Student: The target is a DUF1934 domain-containing protein from Brevibacillus, and the site spans several strands and nearby loops.

Its sequence is: MQNVTIQLVITHTADRQTERTELRYPGRAANRENGWYFSYTEQVEGIGEVGTILKIALSEVTLLRQGKLQMKQVFAKGKSSECHYVSPHGRFRMETYTRMLRIEREEERPAAIRTQYQLWLDGQYLGEYELDVRIDWE

The starting binder, a nanobody, is: QVQLVEYGGGSVQAGGYLRLSCVASGSSFNPNAFGWYRQAPGKERELVASITQDDTTQYADSVKGRFTISRDNAKNTVYLQMNSLKPEDTAVYYCAAEDIALLNKLYWGQGTQVTVSS

Tutor: Every structure and outcome here is a prediction from modelling, not a measurement. Numbering runs sequentially along each chain, without an antibody scheme. Initially, binder A33, Y37, S50 and E98 surround target H89, binder N32 and T52 rest against target F92, and the CDR3 loop reaches across the strands.

Student: Does the F34T, N104P variant retain, exceed or fall short of the starting design's binding?

Tutor: It is predicted to fall short, so the start remains the parent. Proline in CDR3 still touches target R65, L69 and Y85, but lacks the amide that hydrogen-bonds to R65 and Y85. Position 34 in CDR1 has no stable target contact either way, though shrinking it might disturb the nanobody's own packing. Either replacement could be responsible.

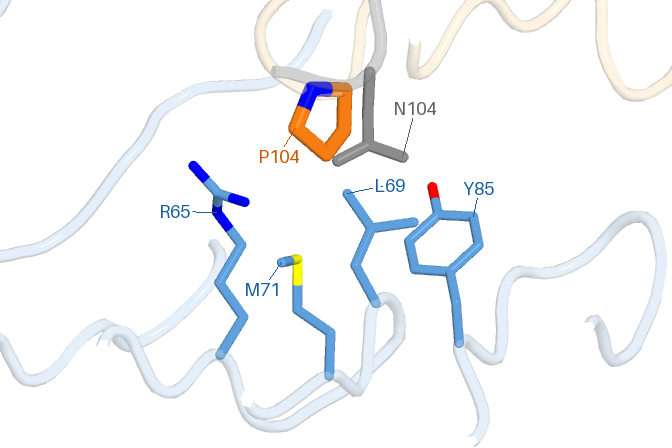
N104P beside target R65, L69 and Y85, with the old side chain gray, the new one orange and target residues blue. Dashes in these pictures mark polar contacts in a single prediction; some don't hold up in repeat predictions, and the text doesn't count them.

Student: After N32I and E98S, does the binder attach better?

Tutor: No, it is expected to attach far less well. In CDR1, I32 keeps the contacts with target F92 and L121. In CDR3, E98 hydrogen-bonds to target Y85, S87 and H89, whereas serine reaches only H89, and the binder shifts. Serine is probably too short to span that polar cluster.

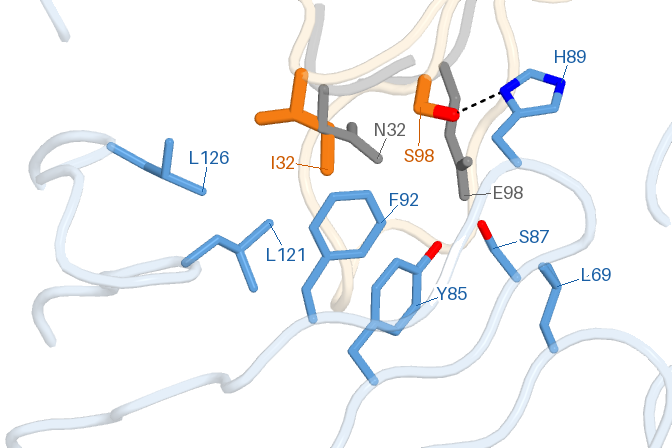
E98S and N32I with target Y85, S87, H89, F92 and L121.

Student: Would binding be better or worse after S50A, A101F and L103N?

Tutor: Worse, by prediction. Alanine at 50 in CDR2 lacks the hydroxyl that bonds to the backbone of target H89. In CDR3, F101 adds target H12 to its Y129 contact, while N103 keeps target L23 but trades I10 for T21. The lost bond and nonpolar contact may outweigh the gains.

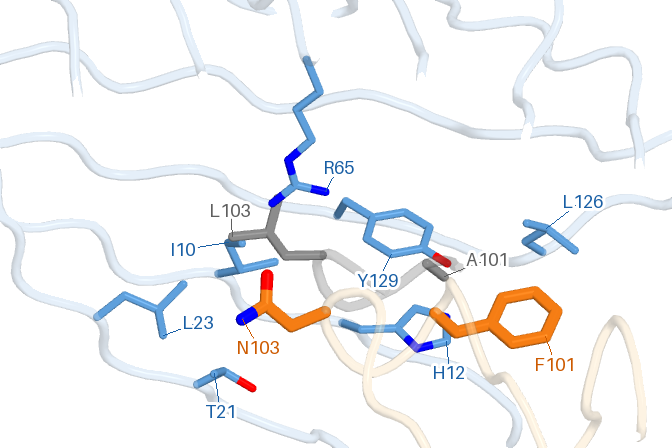
L103N and A101F near target I10, H12, T21, L23 and Y129.

Student: How does the S50L, E98H variant compare with the parent?

Tutor: Its predicted binding falls far short. L50 touches target H89 but cannot bond to its backbone. H98 bonds to H89 but not to target Y85 or S87, and binder Y37 loses H89 too. The polar network around this histidine seems to unravel.

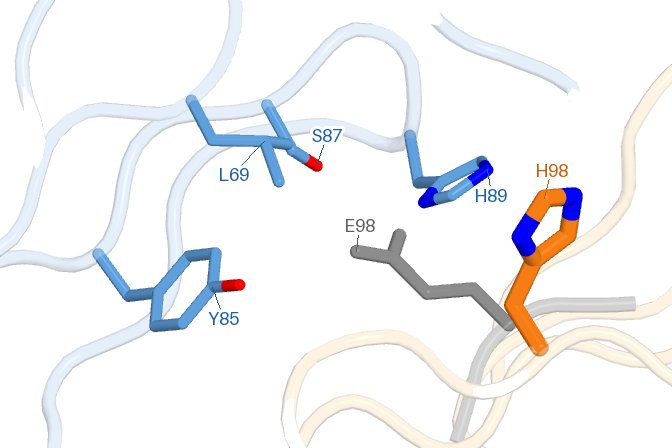
E98H facing target Y85, S87 and H89.

Student: With F29Y, A101S and L106F, does the binder attach better?

Tutor: Yes, it is predicted to attach better, and this becomes the parent. In CDR1, F29 has no lasting contact, but tyrosine lies against target H12 and E19 and hydrogen-bonds to the E19 backbone. S101 keeps target Y129. In CDR3, L106 meets only target I47, while the broader phenylalanine ring also reaches V44, L69 and H89. Both new aromatics plausibly help.

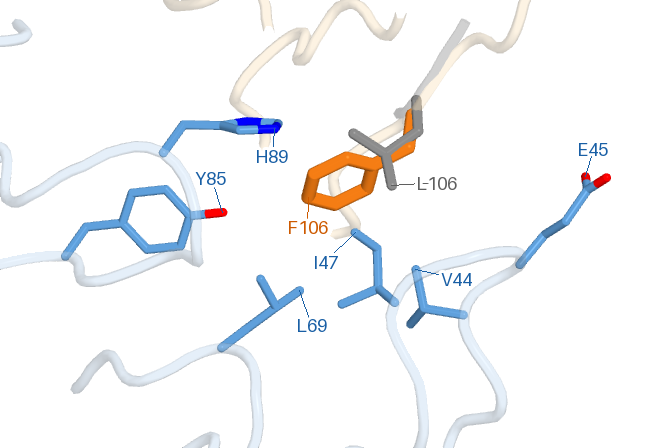
L106F among target V44, I47, L69 and H89.

Student: Better or worse after T52S, L102R and L103G?

Tutor: Worse, in the model. Without threonine's methyl group, position 52 in CDR2 loses its packing against target F92. In CDR3, R102 exchanges target L131 for a salt bridge with E19, and G103 gives up target I10 and L23. The lost packing may cost more than the charge pair returns.

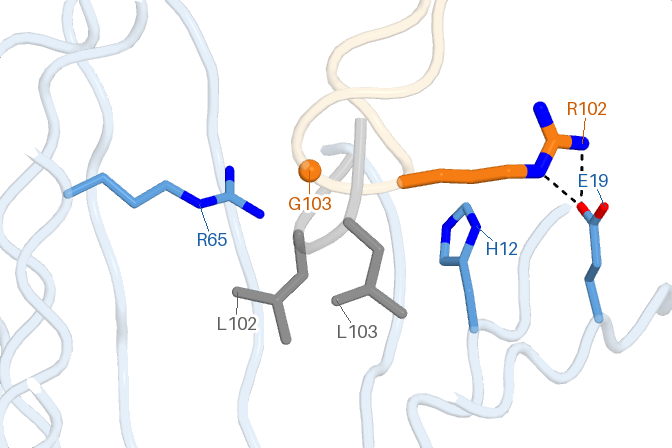
L102R and L103G near target H12, E19 and R65, with the old binder laid onto the new pose.

Student: Does the A33L, I100F, F106M variant exceed, match or trail the parent?

Tutor: It trails far behind in predicted binding. L33 in CDR1 reaches beyond target H89 to F92 and L121, and F100 in CDR3 adds target L126. M106 loses target V44 and L69, settling against nearby loops. The binder shifts, and its Q58 loses backbone partners at target P88 and H89. The added bulk may displace it.

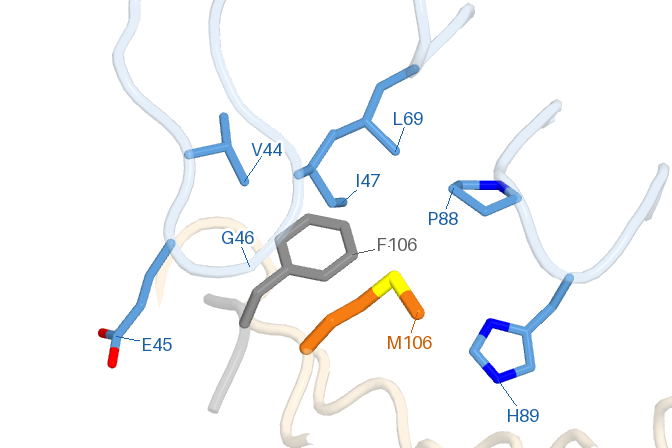
F106M beside target V44, E45, I47, L69 and H89.

Student: Do A33S, S50Y and T52Y make it attach better?

Tutor: No, the prediction is far worse, with no reliable placement of the binder. In the parent, these small residues sit against target H89 and F92. Tyrosines might crowd that loop, but there are no trustworthy new contacts to confirm it.

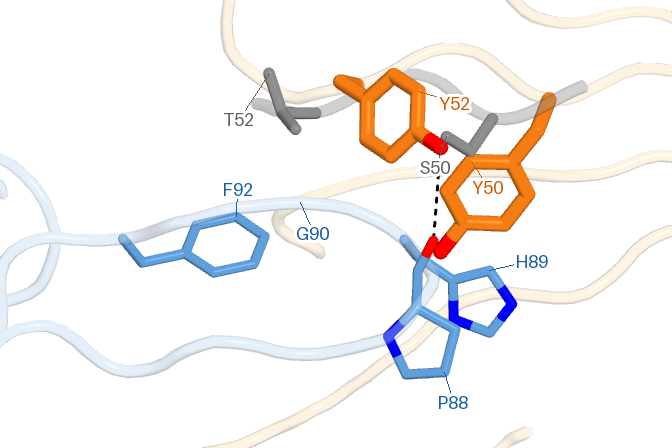
T52Y and S50Y by target P88, H89, G90 and F92.

Student: Would it bind better or worse with T52K, E98T and S101F?

Tutor: Far worse, as modelled. K52 keeps target F92 and gains a salt bridge to D122, while F101 swaps target Y129 for H12. T98 bonds to target H89 but loses Y85 and S87, as serine and histidine do there. That recurring loss suggests glutamate matters, although it is never replaced alone.

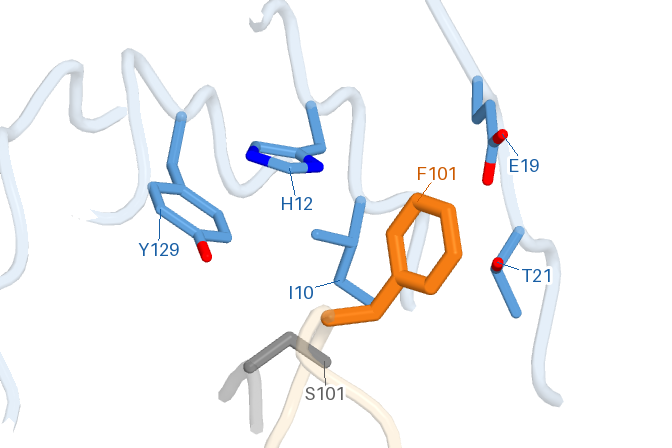
S101F near target H12, E19 and Y129.

Student: Where does the D99F, I100L, F106S variant stand against the parent?

Tutor: Its computed binding falls far short. Position 99 in CDR3 has no persistent contact before or after, and L100 keeps target Y85, M94 and L121 while adding L126. S106 merely grazes the target, leaving the hydrophobic V44, I47 and L69 patch largely uncovered, which is the likeliest cost.

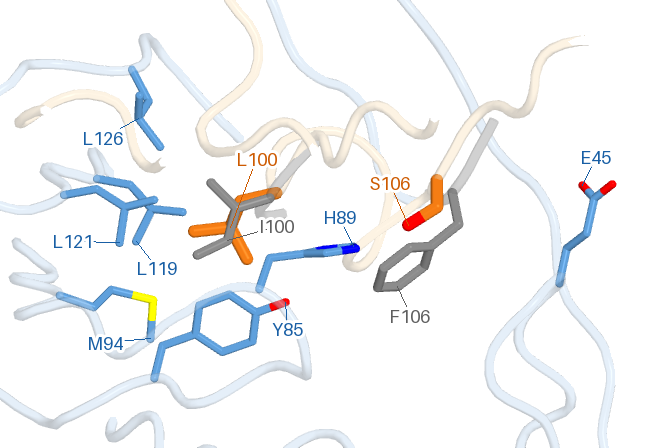
I100L and F106S with target E45, Y85, H89, M94 and L121.

Student: After G35R and S101T, is attachment better?

Tutor: No, it is predicted to be far poorer, and no dependable arrangement emerges. In the parent, G35 in CDR1 just brushes target H89, and S101 touches target Y129. Arginine may not fit so near the histidine, but that is conjecture.

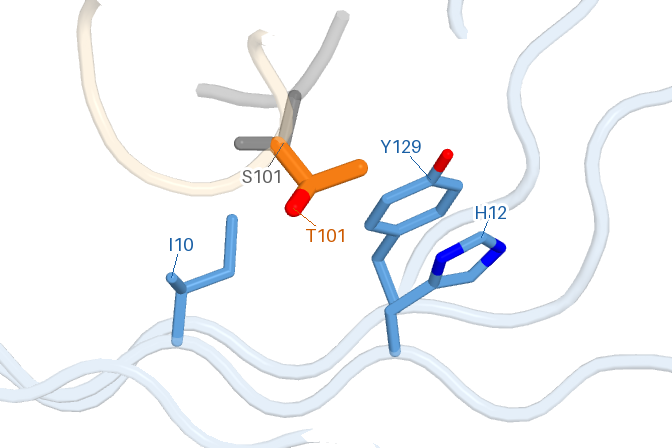
S101T near target I10, H12 and Y129, with the variant laid onto the parent's pose.

Student: Is binding better or worse after I100M and L102R?

Tutor: Better, by prediction, and both replacements carry forward. M100 keeps target Y85 and L121 but loses M94. R102 leaves target L131 and only skims E19, while the backbone of binder S101 gains a hydrogen bond to target H12. These contacts do not clearly explain the improvement.

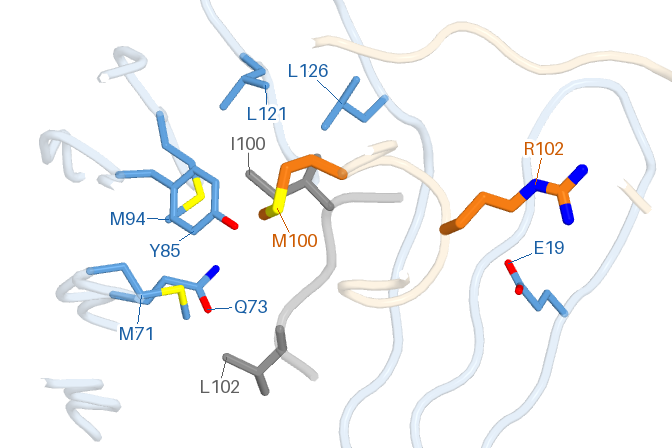
I100M and L102R with target E19, Y85, M94 and L121.

Student: Does the T52S, N104Y, F106D variant retain, exceed or fall short of the parent's binding?

Tutor: It is expected to fall far short. Binder N104 has no stable contact in this parent, and tyrosine there reaches target V44, I47, L69 and Y85. But S52 loosens from target F92, and D106 abandons the packing that phenylalanine provides. A carboxylate probably suits neither that greasy patch nor the neighbouring target E45.

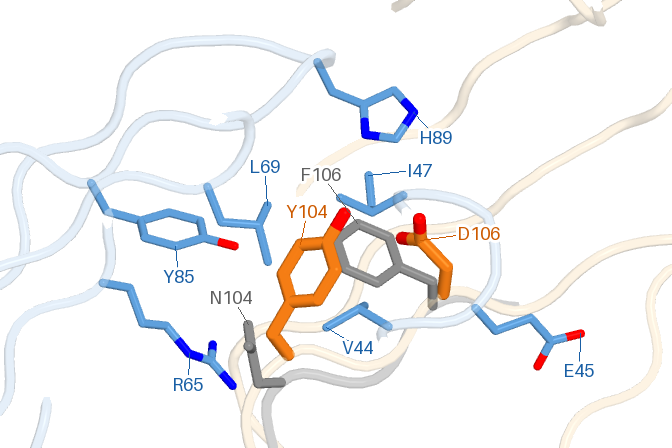
F106D and N104Y among target V44, E45, I47, L69 and Y85.

Student: Does it attach better after Q53N, L103G and N104P?

Tutor: Yes, modelled attachment improves, making this the parent. Position 53 in CDR2 only brushes target Q124 either way. G103 surrenders leucine's broad contact, including target I10, H12 and Y129, but its backbone bonds to target R65. P104 now meets target V44 and L69, and binder K105 forms a salt bridge with target E45. L103G and N104P each appear earlier in losing variants, so context seems to matter: flexible glycine beside rigid proline may reshape the loop.

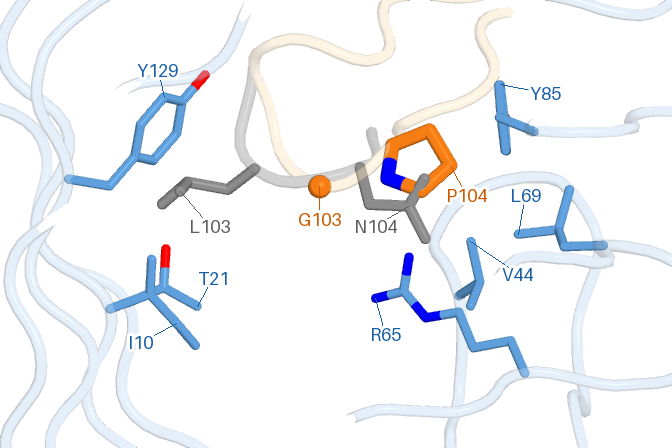
L103G and N104P near target I10, V44, R65 and L69.

Student: Would binding be better or worse after N32Q and G103K?

Tutor: Far worse, the prediction says. The longer Q32 keeps target L121 but loses F92. K103 touches target L23 instead of bonding to R65, and binder E98 loses its hold on target Y85. Lysine may disfavor the loop's new shape, though either replacement could contribute.

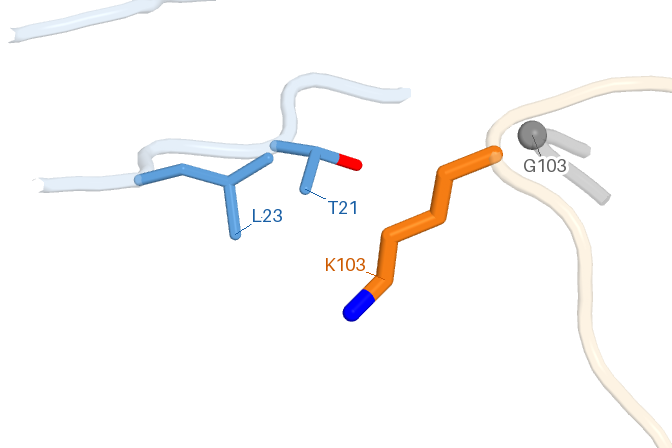
G103K beside target T21 and L23.

Student: Which design is best overall?

Tutor: The one carrying F29Y, Q53N, I100M, A101S, L102R, L103G, N104P and L106F. It is predicted to bind far better than the start, with a confidently modelled interface.

Its sequence is: QVQLVEYGGGSVQAGGYLRLSCVASGSSYNPNAFGWYRQAPGKERELVASITNDDTTQYADSVKGRFTISRDNAKNTVYLQMNSLKPEDTAVYYCAAEDMSRGPKFYWGQGTQVTVSS

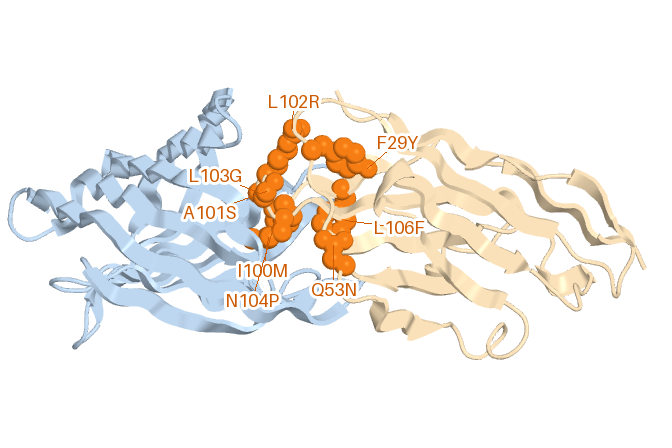
The final complex, with the target pale blue, the binder pale orange and side chains that differ from the start as orange spheres.

Student: What does this target want from a binder?

Tutor: The predictions favor glutamate at binder 98, bonding to target Y85, S87 and H89, supported by the hydroxyls of binder Y37 and S50. They also favor phenylalanine at 106 over target V44, I47 and L69, and binder N32 and T52 against target F92.

Along CDR3, they favor a flexible nonpolar methionine at 100 against target Y85 and L121, a small serine at 101, and glycine with proline at 103 and 104. Positive side chains at 102 and 105 pair with target E19 and E45, respectively.

Because the replacements come in groups, individual credit remains an inference. Still, the predictions argue against replacing binder E98, removing the ring at 106, or putting bulky residues at 33, 35, 50 and 52, where the target's H89 loop appears to need room.